Scientist: The site on this bacterial toxin mixes greasy side chains with positive charges and stretches of loop backbone. A minibinder has to cover the greasy parts without leaving polar groups buried and unpaired.

The target is: MPGYRITPRAKADLKNIGRYTLKIWGKQQRDIYLKNLDQRFAWLAENPCLGKHRPDIEEGYYCFPQGSHLVFYLLREDGIDIIGIPHQDMDILNYFNG

The starting binder is: QTRRERIAELIWKVVDPGKSVAKNLASMRGVFREAREEYRREKERSPEVKEDWVYVMSVVLGISRDRGRELFEEYVLN

Backbone model:
């Protein structure tokens, strides 16, 4: 079964997303939002080539929208690596390069 | 490259996730033409061709499979 791994940057993003969504929306909505992100990661691991290829950022990068965020990932032989979860309004090049 | 992967590449060339479904549909005229041509050419040999298009359109646009099927009927077959 293909799986996903979450890089330290993406783990930090998840923590920040959880903190922000808890503050603004409360626990129930934060839990739903994070569950939907995790379900998307699992789906992308099984469907890695259905995301948008983003060689304009870096060769091999893919992304897929989820909620108000973009899920960025790299393909592996046996799954994917989730490498960042920037908010959709962020300057994506600066997020990765800055 | 699978059919679903090729369809996703076509759709992502014109779909902007920051736009409404209606605005993205307006940008998809070429995608619908490709779907129609492939469906006419392949439906006898590859009966799953319609469902492949419906599936990928639905996931990229963020709509239900039933809604994606309705759009296929309206924009591709009609």

Colleague: All the structures and binding effects here are computed, so they may be mistaken. On the binder's first helix, E5 rests on target C49 and A8 on target L50. Binder W12 hydrogen-bonds to the L50 backbone and lies against target G51, K52, F64 and P65. The binder's loop residue P17 also meets P65, while on its third helix Y55 hydrogen-bonds to target W43 and V59 leans on that same ring.

Scientist: With that as the reference, should R4→W, E5→Q and P17→E together be considered a gain-of-binding variant?

Colleague: No, it is predicted to lose binding. W4 settles on target L50, which R4 only grazes, Q5 keeps the C49 contact, and binder D16 gains a salt bridge to target K52. But E17 gives up proline's contact with P65, and the Y55 hydrogen bond disappears. Those losses may outweigh the gains, though no single swap can be blamed.

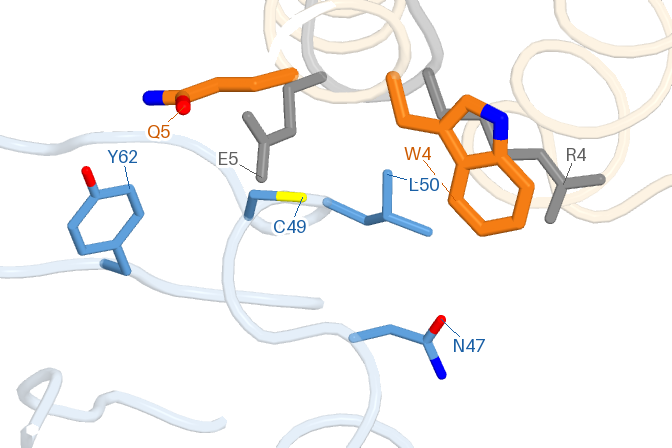
R4→W and E5→Q near target N47, C49, L50 and Y62, with old side chains gray, new ones orange and target residues blue. These views use one predicted model apiece and draw its polar contacts as dashes; the discussion ignores those that don't recur across predictions.

Scientist: Which way does E5→K shift affinity?

Colleague: Neither way; predicted affinity is about the same. Lysine rests on target C49 as glutamate does, suggesting that this contact cares little about the sign of the charge.

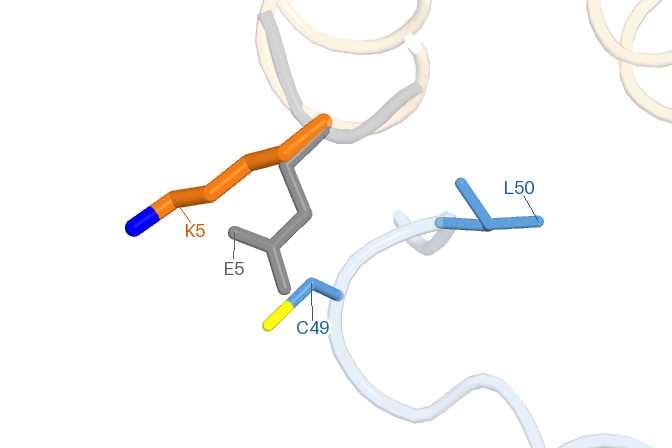
E5→K with target C49 and L50.

Scientist: Does Y55→H leave binding intact?

Colleague: No, it is expected to impair binding severely. Tyrosine hydrogen-bonds to target W43, whereas the histidine variant has no reliable placement on the target. Histidine can form hydrogen bonds too, but is probably too short to stand in for tyrosine here.

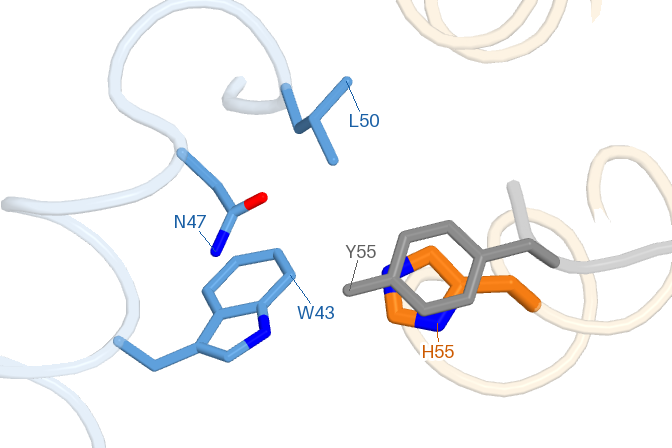
Y55→H with target W43, N47 and L50.

Scientist: How would you rate V49→A, in the binder's third helix?

Colleague: Beneficial, most likely, and it becomes the reference. Neither residue makes lasting contact with the target, so the interface offers no explanation. Alanine suits helices better than valine, which might help the binder's own fold.

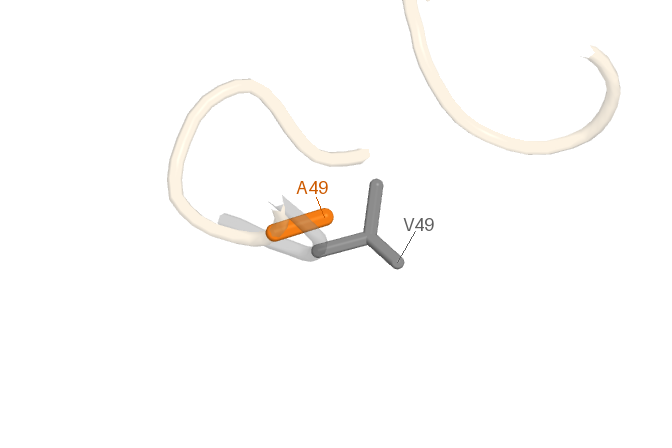
V49→A, with no target residue close enough to draw.

Scientist: Is P17→A worth pursuing?

Colleague: No, it is predicted to bind far worse. Alanine still touches target P65, so merely keeping that contact seems insufficient. Proline's ring offers more surface and restricts the backbone, perhaps holding the loop in shape.

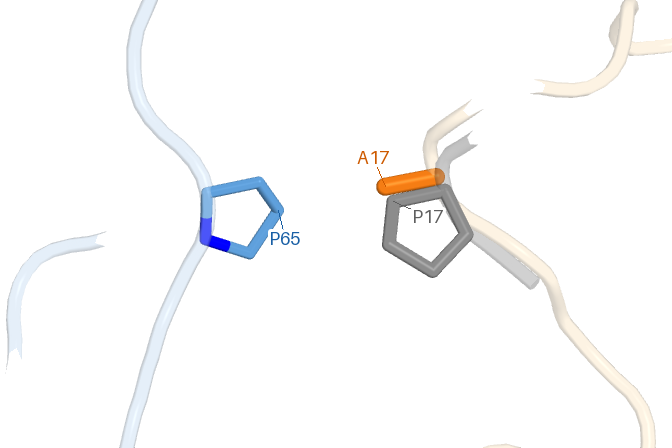
P17→A with target P65.

Scientist: How does V59→L alter recognition of the target?

Colleague: Modelled recognition worsens sharply. Leucine keeps valine's contact with target W43 and even adds F64, so lost contacts don't account for it. It branches farther from the backbone than valine, and that shape may sit poorly between the aromatic rings.

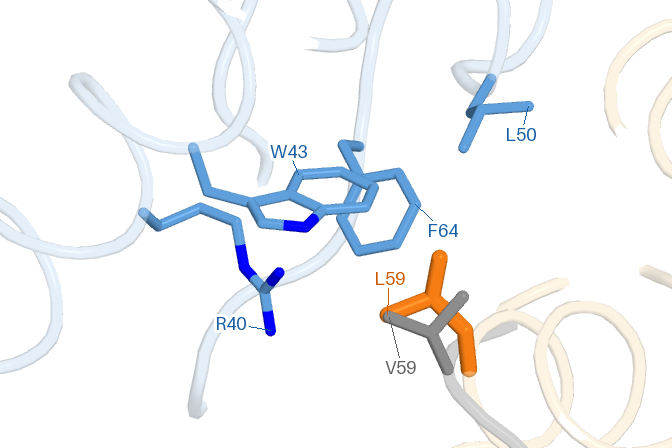
V59→L with target R40, W43, L50 and F64.

Scientist: Do K19→E, S27→N and V59→I together make a gain-of-binding variant?

Colleague: Yes, it is predicted to gain binding, and all three swaps enter the reference. Binder positions 19 and 27, in the loop and second helix, stay clear of the target before and after. I59 reaches target R40 and F64 as well as W43. Binder W12 adds a backbone hydrogen bond to K52, and P17 adds contacts with K52 and C63. Isoleucine extends valine while keeping its branch near the backbone, a plausible advantage, but the credit belongs to the set.

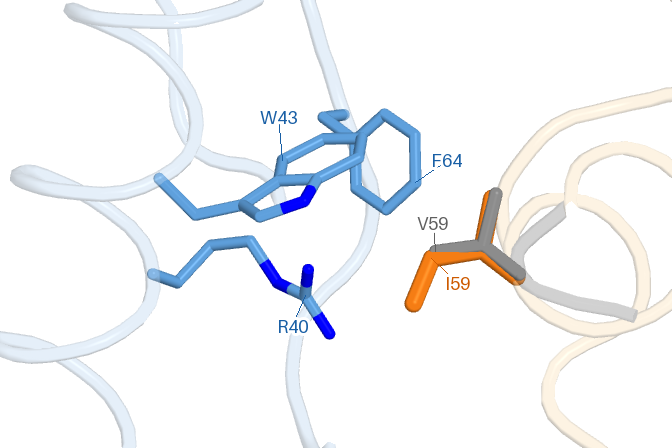
V59→I with target R40, W43 and F64.

Scientist: Predict the direction of affinity for R4→Y, E5→Q and I59→V combined.

Colleague: Downward; it likely drops a long way. Y4 only brushes target L50, like arginine, and Q5 stays on C49. V59 retains W43 but loses R40 and F64. That fits a preference for isoleucine, although the other swaps may contribute.

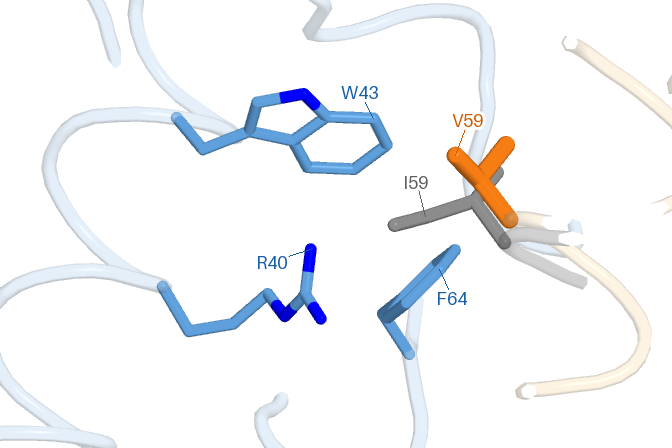
I59→V with target R40, W43 and F64.

Scientist: Does binding survive E5→Y, I59→E and V60→M together?

Colleague: No, it is badly impaired in the prediction. In the reference, E5 meets target C49, I59 meets R40, W43 and F64, and V60 skims F64. The variant yields no dependable pose to compare. Burying glutamate against aromatic rings could be costly, but so could either larger residue.

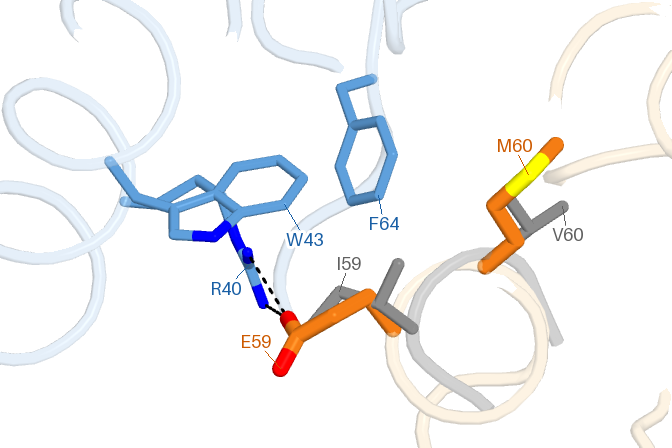
I59→E and V60→M with target R40, W43 and F64.

Scientist: What is your rating of A8→V?

Colleague: Very harmful, most likely. Alanine's methyl group sits against target L50, and with valine the binder has no trustworthy docked position. There may be no room for more.

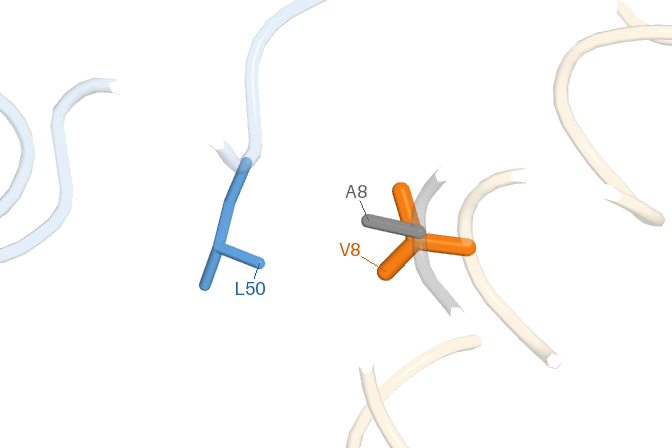
A8→V with target L50.

Scientist: Is A8→R worth taking further?

Colleague: No, predicted binding is far worse. Alanine's contact with L50 again gives way to an uncertain pose. Since both a greasy and a charged replacement fare badly, size is the simplest explanation.

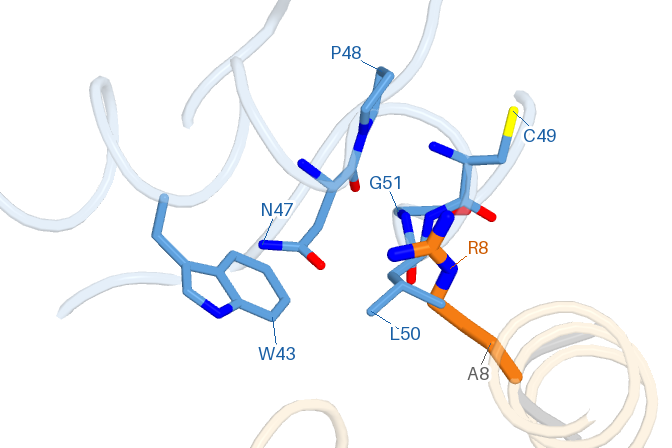
A8→R laid onto the earlier design's pose, with target W43, N47, P48, C49, L50 and G51.

Scientist: What do R4→Y, G18→Y and I59→M together do to recognition?

Colleague: It is expected to deteriorate greatly. Beforehand, R4 grazes target L50, the loop's G18 lightly touches P65, L70 and Q88, and I59 lies on R40, W43 and F64. Afterwards no arrangement is convincing. Tyrosine may crowd the space glycine leaves, or flexible methionine may fit less well; their effects can't be separated.

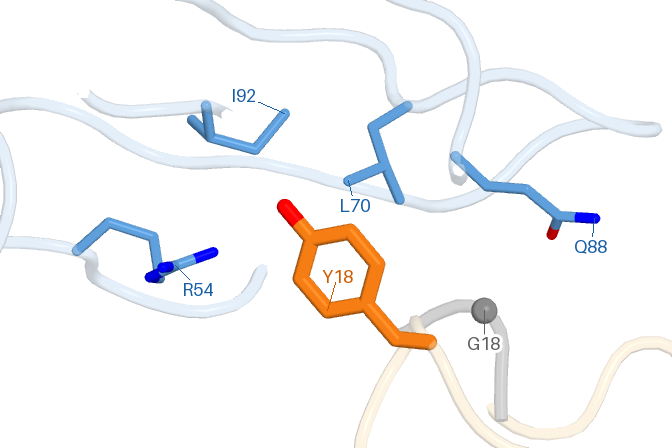
G18→Y with target R54, L70, Q88 and I92.

Scientist: Does L77→A count as a gain-of-binding variant?

Colleague: Yes, it gains binding in the prediction and is the new reference. This position near the binder's end has no stable target contact with either residue, and W12 actually loses its contact with target P65. The contacts leave the gain unexplained.

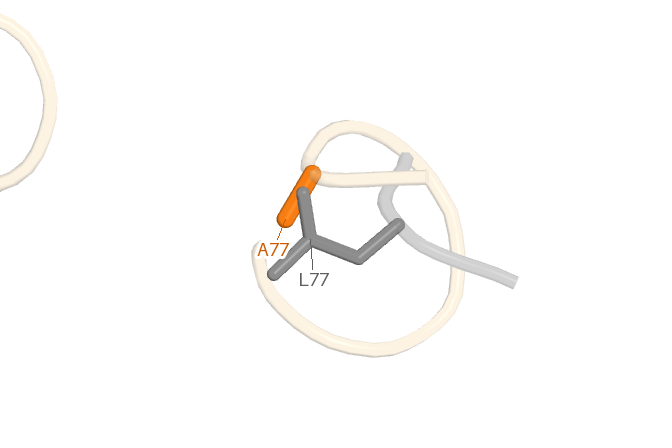
L77→A, with the old binder laid onto the new pose and no target residue close enough to draw.

Scientist: Where does D16→T move affinity?

Colleague: In neither direction; it is likely about unchanged. Aspartate in this binder loop only brushes target K52, and threonine makes no persistent contact. Apparently little depends on so marginal an encounter, despite the opposite charges.

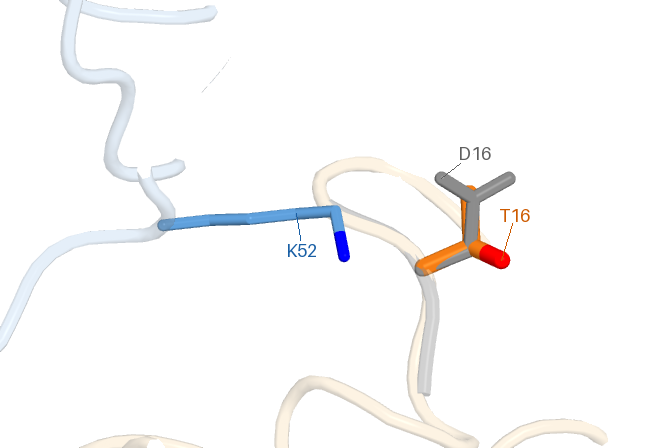
D16→T with target K52.

Scientist: Is binding intact after W12→R?

Colleague: No, computed binding suffers heavily. Tryptophan lies against target G51, K52 and F64, with hydrogen bonds to L50 and K52, while the arginine variant finds no credible pose. Arginine can donate hydrogen bonds, but it lacks the broad ring and would bring positive charge near K52, either of which could matter.

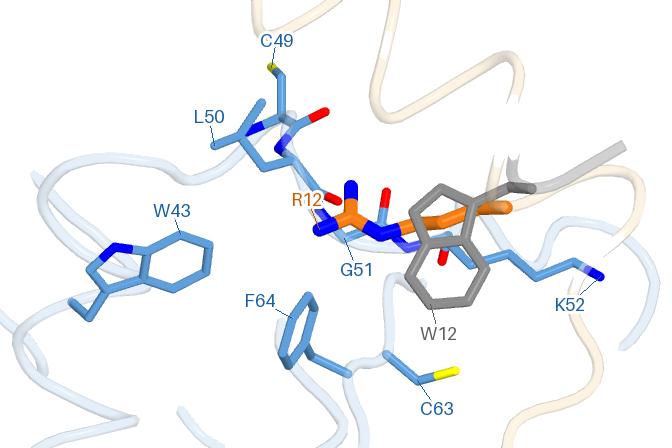
W12→R laid onto the earlier design's pose, with target W43, C49, L50, G51, K52, C63 and F64.

Scientist: Rate P17→L, G18→N and I59→V as a set.

Colleague: Strongly harmful, most likely. L17 keeps target K52 and P65 but loses C63. N18 retains only a faint touch on Q88, losing P65 and L70, though W12 regains P65. Position 59 shows no change, since in this reference isoleucine, like valine, contacts only W43. Replacing proline and glycine may reshape the loop, but no swap is isolated.

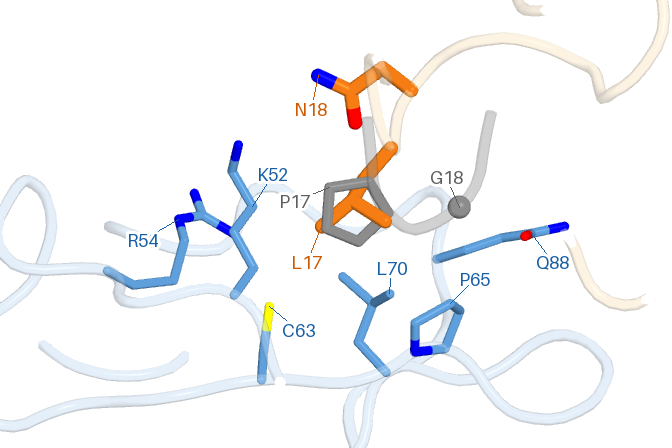
P17→L and G18→N with target K52, R54, C63, P65, L70 and Q88.

Scientist: Which design comes out best overall?

Colleague: The one carrying K19→E, S27→N, V49→A, V59→I and L77→A. It is predicted to bind far better than the start, with a confidently modelled interface.

Its sequence is: QTRRERIAELIWKVVDPGESVAKNLANMRGVFREAREEYRREKERSPEAKEDWVYVMSIVLGISRDRGRELFEEYVAN

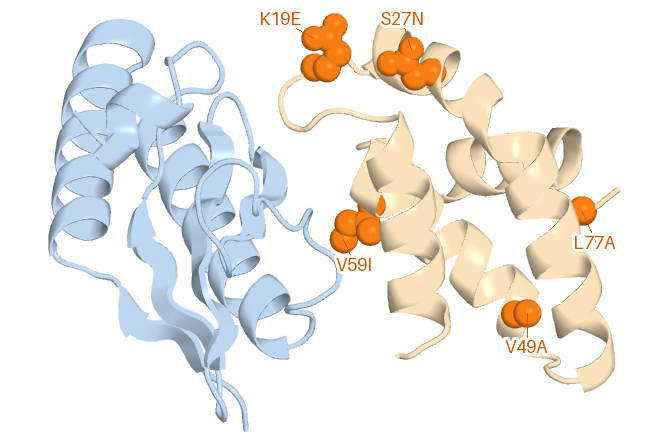
The final complex, with the target pale blue, the binder pale orange and side chains that differ from the start as orange spheres.

Scientist: So what does this target want from a binder?

Colleague: The predictions favor a small alanine at binder position 8 against target L50, and tryptophan at 12 to cover G51, K52 and F64 while hydrogen-bonding to the loop backbone. They favor proline at 17 against K52, C63 and P65, and tyrosine at 55 to hydrogen-bond with W43. Beside that ring, position 59 seems to want a hydrophobic residue branched near the backbone, probably isoleucine. Keeping G18 looks prudent, though it only changes alongside other swaps.

Position 5 accepts either charge, position 16 tolerates threonine, and alanines at 49 and 77 are favored away from the interface. The predictions argue against enlarging 8, putting arginine at 12, replacing P17, shortening 55 to histidine or using leucine at 59, where an extra contact comes with weaker expected binding.